How can a small protein grip a surface that mixes charged, polar and oily side chains across helices and loops? It has to shield nonpolar groups from water while leaving any charge it covers with a partner. The target here is a four-helix bundle protein from the Terrabacteria group, possibly one domain of a longer chain.

Target: MSDYRTLDVWQLSHATRLEIYRLTASYPSSEQFGLISQTRRAASSITSNVAEGAGRGSRREYGRFLSYAIGSANETEDHLLLARDLGYLQPDTWRSITERLERIRSMLIRLRSYLLSAPNDAYPTTGNG

Starting binder: QFNPSFIRRLAEDFYLYFEKRGSGLSIEELVEIFLDDFFSGDSENKEERYESIKRILEEIRREYNS

Co-folded model of the target and the binder:
């Protein structure tokens, strides 16, 4: 029932993992089960944790998955830094995608702040909607 | 198409965040912040989304003041 896909953070994360699949396809084939696989997995984990959290019925659980997504964004950035330093990514490309990851992280942190500011863990079950 | 259940719950947490801090923001100001936080990169249906979020936040405010 949740349509988390309308959120900026999901859309930007999804676009970012698509770009990462494109960029890592140009890495040396020796990286297939190393940096290619690891970077793609970390980037996909951002998006999947946002999706997983959106399905939870408790604010703490949702916040926990957002914390996982934040961690995955950091891991993705770390892999991309290594890729830049190894010469797999041009500096301008690295900078552009890193700026997108920082935006994603900021959005995740804000979303988590709103969720965790509420006094109750469970979402209200009653409403005159 | 909006999913009212998910967006409504998010709007509630958002509203409580600012209410707890005594922000004094108008509904219109809150809608702008909400859209900027969650929907700024989506230009499609922007006016429809604004009106939908405004209605939701107005409903939430009424519920919290009752």
């Amino acid at each position: 029932m949740s349509d988390y896909r309308t959120l900026d953070v999901w859309q930007l994360s999804h676009a970012t993992r698509l770009e990462i699949y494109r960029l890592t396809a140009s890495y040396p084939s020796s990286e297939q089960f190393g940096l290619i696989s690891q970077t793609r997995r970390a980037a996909s984990s951002i998006t999947s944790n946002v999706a997983e959290g959106a399905g939870r019925g408790s604010r703490r659980e949702y916040g926990r998955f957002l914390s996982y997504a934040i961690g995955s964004a950091n891991e993705t950035e770390d892999h991309l830094l290594l890729a830049r330093d190894l010469g797999y990514l041009q500096p301008d490309t690295w900078r552009s995608i890193t700026e997108r990851l920082e935006r994603i992280r900021s959005m995740l942190i804000r979303l988590r702040s709103y969720l965790l500011s509420a006094p109750n863990d469970a979402y209200p079950t009653t409403g005159n909607g | 198409q909006f999913n009212p259940s998910f967006i409504r719950r998010l709007a509630e947490d958002f509203y409580l965040y600012f209410e707890k801090r005594g922000s004094g923001l108008s509904i219109e100001e809150l809608v702008e912040i909400f859209l900027d936080d969650f929907f700024s990169g989506d230009s499609e249906n922007k006016e429809e989304r604004y009106e939908s979020i405004k209605r939701i936040l107005e409903e939430i405010r009424r519920e919290y003041n009752s």

All structures and binding effects are computed rather than measured, and they may be mistaken. Each design is made from, and compared with, the best so far, called the incumbent. Substitutions always refer to the binder. The first incumbent is the starting binder, which the model cannot place confidently on the target.

What does Y17D do in the binder's first helix?

Prediction: The design is less likely to bind, by the model. An aromatic ring gives way to a short acid, but neither version has a reliable pose, so contacts cannot explain the decline. Y17 stays.

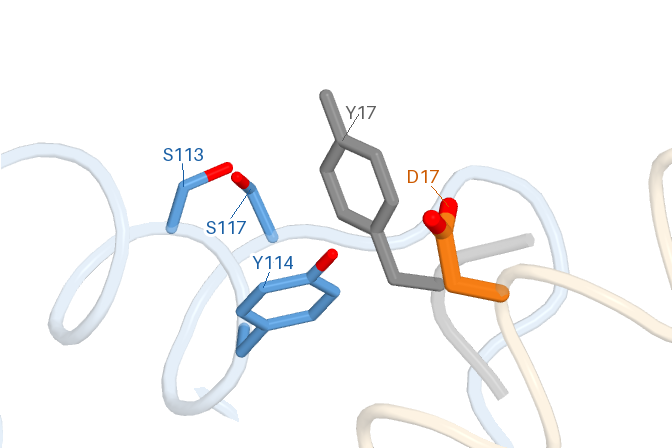
Y17D near target S113, Y114 and S117, with the old side chain gray, the new one orange and target residues blue. Here and below, any dashes link polar atoms that lie close in one sampled model; a bond that most other predictions lack is treated as absent in the text.

What about S40R, in the loop after the second helix?

Prediction: The substitution is predicted to be neutral. The long, positive side chain leaves the binder's placement as uncertain as before, and the starting binder remains the incumbent.

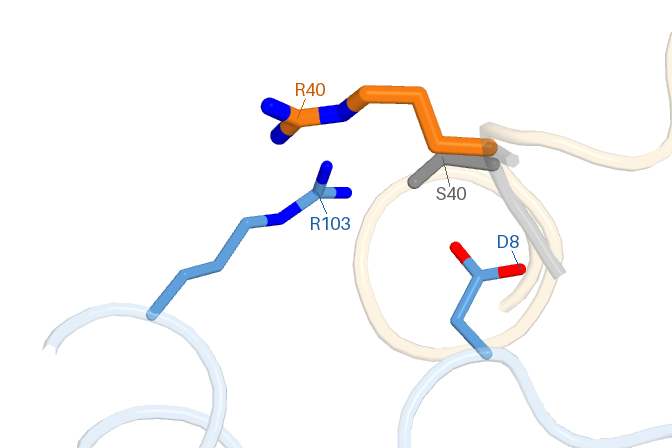
S40R with target D8 and R103.

How do F6S and Y17Q fare together in the first helix?

Prediction: Predicted affinity falls. Two aromatic side chains become polar, which may remove surface useful for packing. With no trustworthy pose before or after, that is only a guess, and neither substitution is kept.

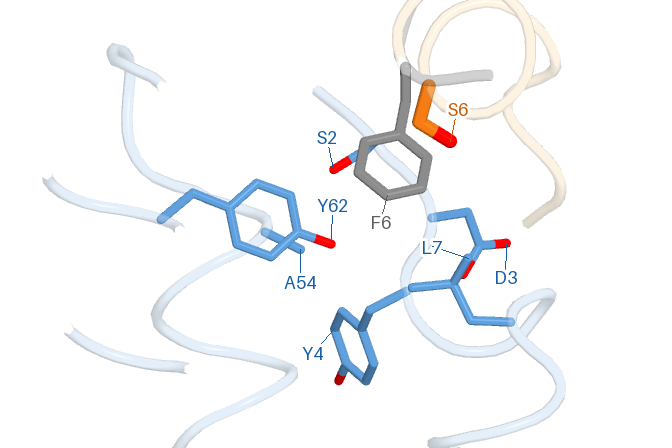
F6S with target S2, D3, Y4, L7, A54 and Y62.

What happens with R9F and D13A, one turn apart on that helix?

Prediction: The design is far more likely to bind, by the model, and becomes the incumbent. A confident pose appears, in which F9 lies against target G57, S58, R59 and L115, and A13 meets target L115. Replacing two charges with nonpolar groups plausibly lets this helix face settle against the leucine, and the old R9 might also have repelled target R59. The two substitutions share the credit.

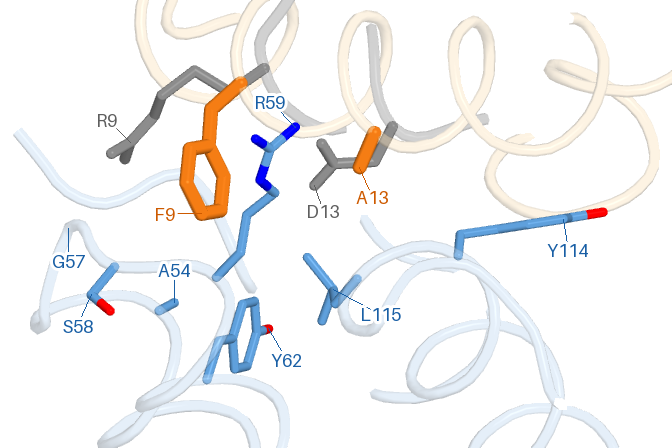
R9F and D13A with target A54, G57, S58, R59, Y62, Y114 and L115.

How does the loop after the second helix respond to F39R?

Prediction: The design is inferior by the score, so F39 stays. The phenylalanine rests on target T6 and L7 and has a backbone hydrogen bond to target D8. Arginine only leans on D8, forming no salt bridge. The nearby opposite charge apparently cannot repay the lost packing and hydrogen bond.

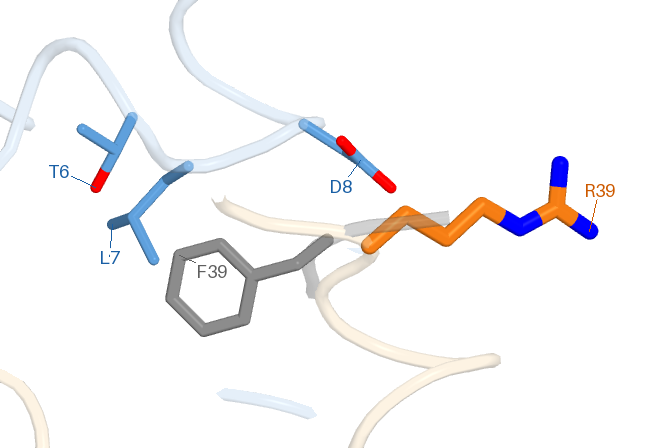
F39R with target T6, L7 and D8.

And F38R, at the end of the second helix?

Prediction: This substitution is predicted to be strongly deleterious and is discarded. F38 nestles against target L7, L111 and Y114, while its backbone hydrogen-bonds to that of target D8. With arginine, the binder no longer has a dependable pose. The likely reason is the cost of pushing a charge into a hydrophobic patch.

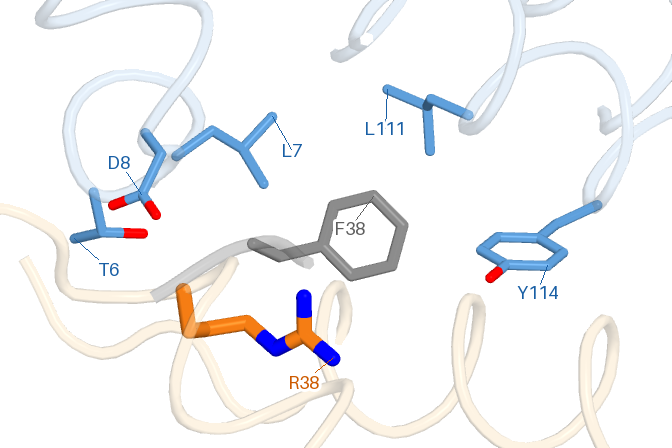
F38R, laid onto the earlier design's pose, with target T6, L7, D8, L111 and Y114.

What follows from F6K in the first helix with D37N in the second?

Prediction: Predicted affinity falls sharply, and the incumbent stands. F6 had covered target D3, Y4, L7, A54 and Y62, and D37 had hydrogen-bonded to target Y114. The new design cannot be placed with confidence. Lysine seems ill suited to that largely nonpolar nook, but neutralizing D37 could also contribute.

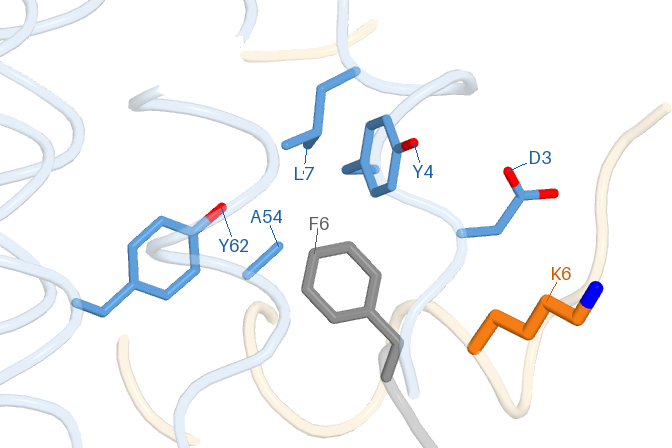
F6K with target D3, Y4, L7, A54 and Y62.

What comes of F2P near the binder's N-terminus, with E12D in the first helix?

Prediction: The design is level with the incumbent by the score and is not adopted. P2 touches target T6, whereas F2 had no consistent partner. Position 12 only grazes target R59 with either acid. Binder D37 also gains contact with target R110, but these small adjustments bring no net benefit.

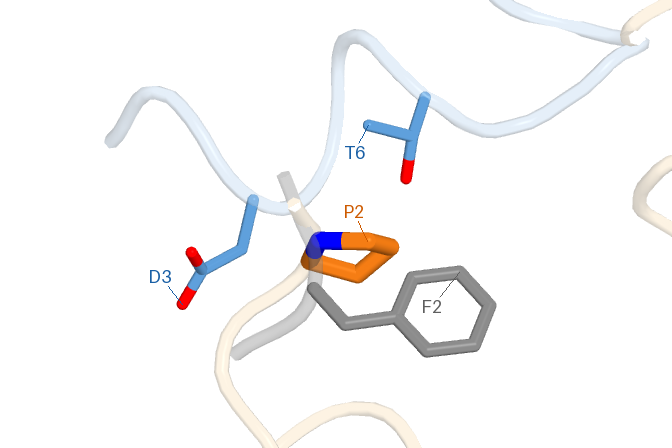
F2P with target D3 and T6.

What is the effect of F9Y and R21Y, both in the first helix?

Prediction: The pair is predicted to be deleterious and is dropped. Y9 keeps target R59, adding a backbone hydrogen bond, but trades G57, S58 and L115 for Y123 and P124 in the target's tail. Position 21 stays peripheral. Binder N3 and L16 gain contacts, while F6 loses target A54 and Y62. The added hydroxyl may displace the ring and unsettle the helix, although R21Y cannot be excluded as a cause.

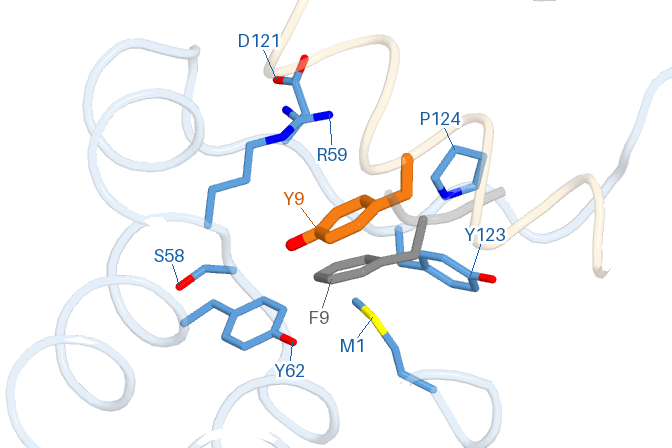
F9Y with target M1, S58, R59, Y62, D121, Y123 and P124.

What does G41S do in the loop after the second helix?

Prediction: Predicted affinity holds steady, and glycine stays for now. G41 only brushes target D8, while serine hydrogen-bonds to it through both backbone and side chain. Such bonds may do little more than replace those the groups already make with water.

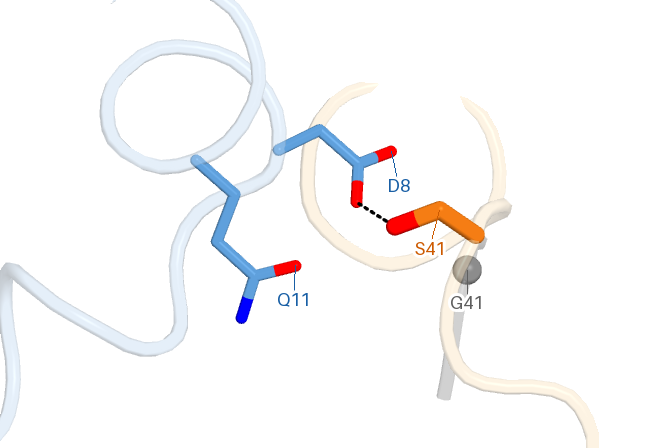
G41S with target D8 and Q11.

How does A13V fare in the first helix?

Prediction: The design is less likely to bind, by the model, so A13 is retained. Alanine touches target L115, and valine reaches R59 and Y114 as well. More contact need not mean a better fit: the branched side chain may crowd a tight spot, and valine is also a poorer helix former.

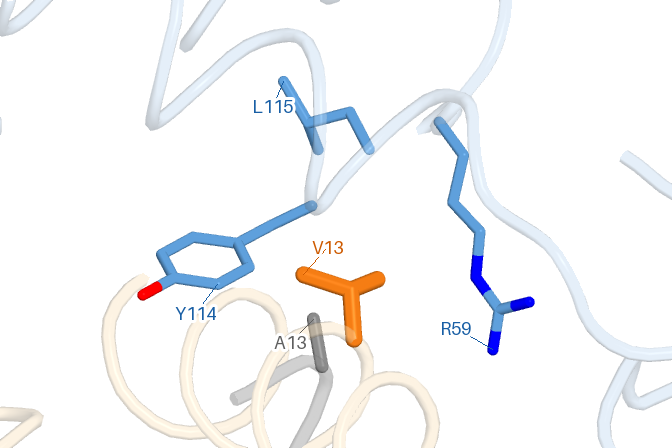
A13V with target R59, Y114 and L115.

What happens when F6V in the first helix joins F39I in the loop?

Prediction: The result is inferior by the score and is set aside. V6 gains a backbone hydrogen bond to target D3 but loses L7 and Y62. I39 merely skims target T6 and D8, without the former hydrogen bond. Elsewhere, binder Y17 loses target S113, while L10 and D37 gain contacts. Reduced packing at either substituted position could be responsible.

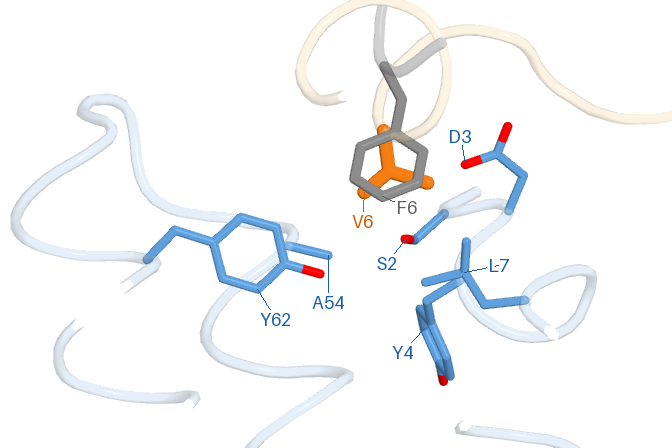
F6V with target S2, D3, Y4, L7, A54 and Y62.

What about F2N near the N-terminus, with F6L in the first helix?

Prediction: The model finds this design about as likely to bind as the incumbent, which stays. Neither residue at position 2 has a lasting target contact. L6 holds target D3, Y4 and A54 but gives up L7 and Y62. Since valine loses those same partners, their loss alone probably does not explain the previous design's decline.

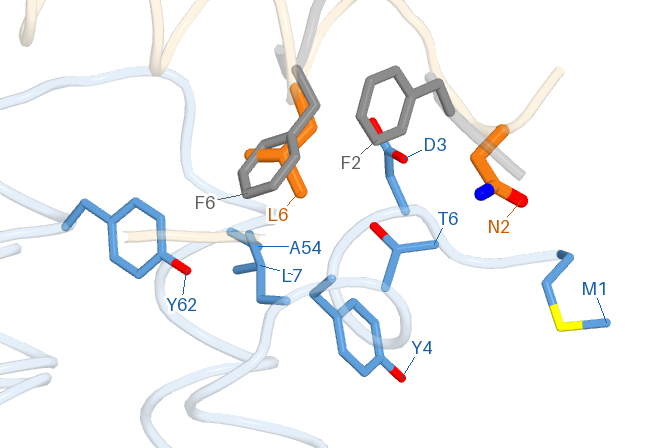
F6L and F2N with target M1, D3, Y4, T6, L7, A54 and Y62.

How do E12D and F18Y combine in the first helix?

Prediction: Together they are predicted to be neutral, and neither is kept. D12 remains at the fringe, near target R59 and Y123. Y18 preserves the phenylalanine's packing against target Y114 and adds a hydrogen bond to it, while binder D37 picks up target R110. The extra contacts yield no evident advantage.

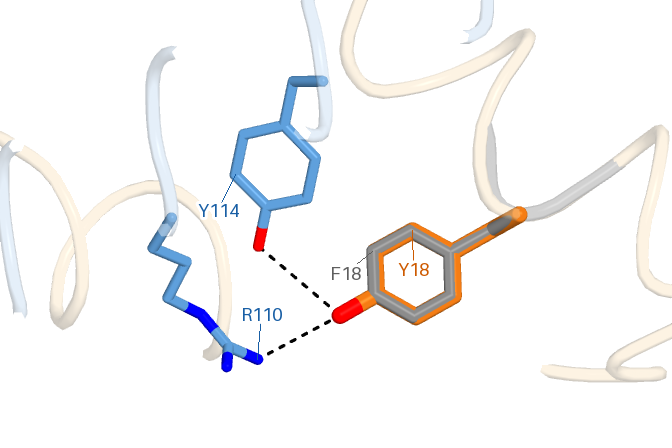
F18Y, with the old binder laid onto the new pose, beside target R110 and Y114.

What does F38M do at the end of the second helix?

Prediction: Predicted affinity rises, making this design the incumbent. Methionine keeps target L7 and Y114 and the backbone bond to D8, though it loses L111 here. Binder D37 gains target R110, but that also happens in designs that do not improve. A flexible, uncharged chain may fit this patch more comfortably than a rigid ring, while avoiding arginine's charge.

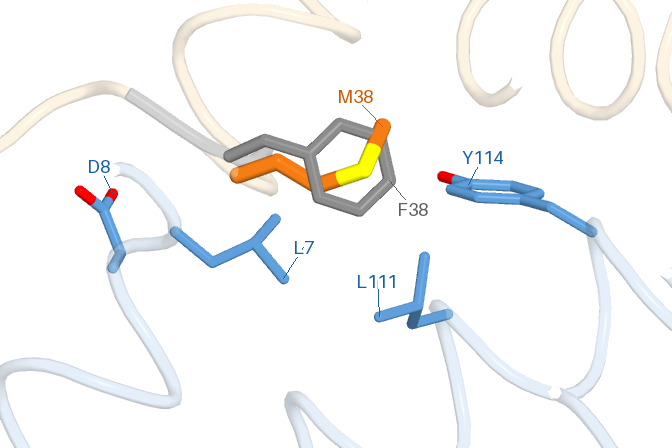
F38M with target L7, D8, L111 and Y114.

What follows from F14V in the first helix?

Prediction: The design is superior by the score and takes over as incumbent. Both side chains rest on target Y114, and now binder A13 reaches that tyrosine too. Removing bulk may let the helix sit closer, though the contacts only hint at this.

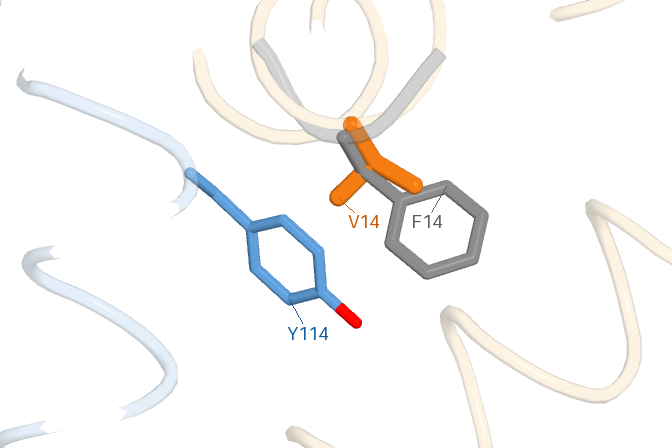
F14V with target Y114.

What does F18Y do alone, now that V14 and M38 are present?

Prediction: Predicted affinity is essentially unchanged, so F18 remains. Tyrosine keeps the ring contact with target Y114 and hydrogen-bonds to both Y114 and R110. As before, the hydroxyl finds partners without an apparent gain, perhaps because it must shed water to reach them.

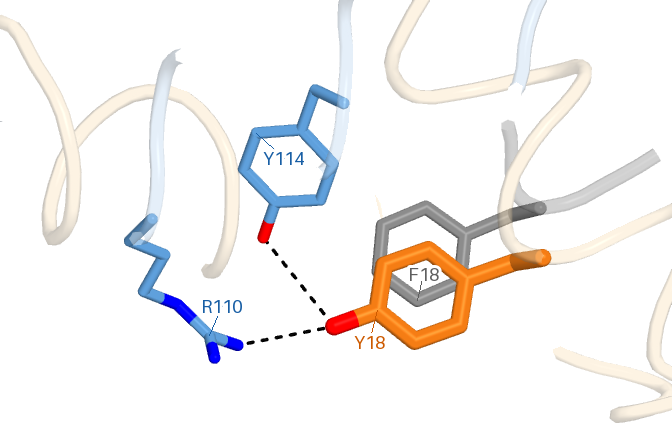
F18Y with target R110 and Y114.

What comes of L16D in the first helix with G41L in the loop?

Prediction: The pair is predicted to be beneficial, and both are carried forward. Position 16 exchanges packing on target A118 and P119 for a salt bridge with R59. L41 keeps the backbone hydrogen bond that glycine makes to target D8 in the incumbent, and adds packing against it. Binder N3 also bonds to the backbone of target M1, and A13 reaches R59. Charge pairing and extra packing are both plausible causes, and neither substitution is tested alone.

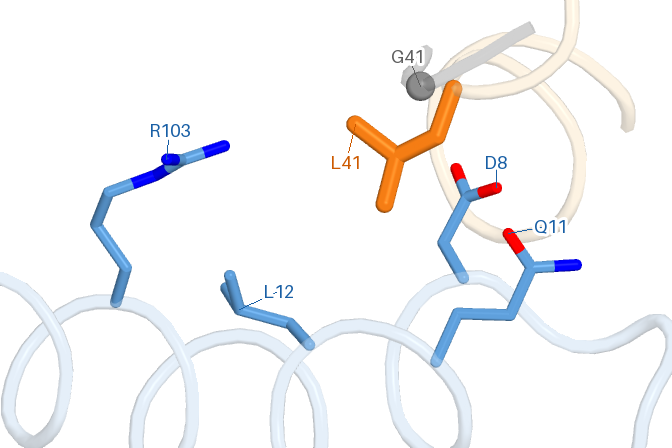
G41L with target D8, Q11, L12 and R103.

This last incumbent is the best design overall, carrying R9F, D13A, F14V, L16D, F38M and G41L. By the model it is far more likely to bind than the starting binder, and its interface is confidently placed.

Final binder: QFNPSFIRFLAEAVYDYFEKRGSGLSIEELVEIFLDDMFSLDSENKEERYESIKRILEEIRREYNS

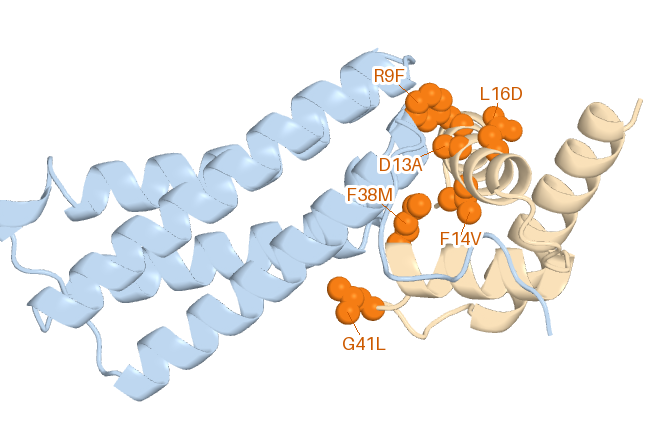
The final complex, with the target pale blue, the binder pale orange and side chains that differ from the start as orange spheres.

So what does this target want from a binder?

The predictions favor a largely nonpolar face on the first helix. Position 6 suits phenylalanine, or apparently leucine, against target Y4 and A54. Phenylalanine at 9 and a small alanine at 13 cover target L115 and R59. Valine is preferred to phenylalanine at 14, and together with the rings at 17 and 18 it flanks target Y114.

The second helix and its loop supply the other main grip. Methionine is favored at 38, where in the final complex it meets target L7, L111 and Y114. F39 covers target T6 and L7, and the backbone from 38 to 41 hydrogen-bonds to target D8. The best design also has leucine at 41 and places acids beside target arginines, D16 with R59 and D37 with R110, though their separate contributions are unknown.

The predictions argue against arginine at 38 or 39, valine at 13 and aspartate at 17. Less certainly, because they are tested in pairs, they disfavor polar or charged residues at 6 and tyrosine at 9. Extra hydroxyl hydrogen bonds at 18 or 41 bring no predicted gain, so well-fitted nonpolar packing appears to matter more here than adding hydrogen bonds.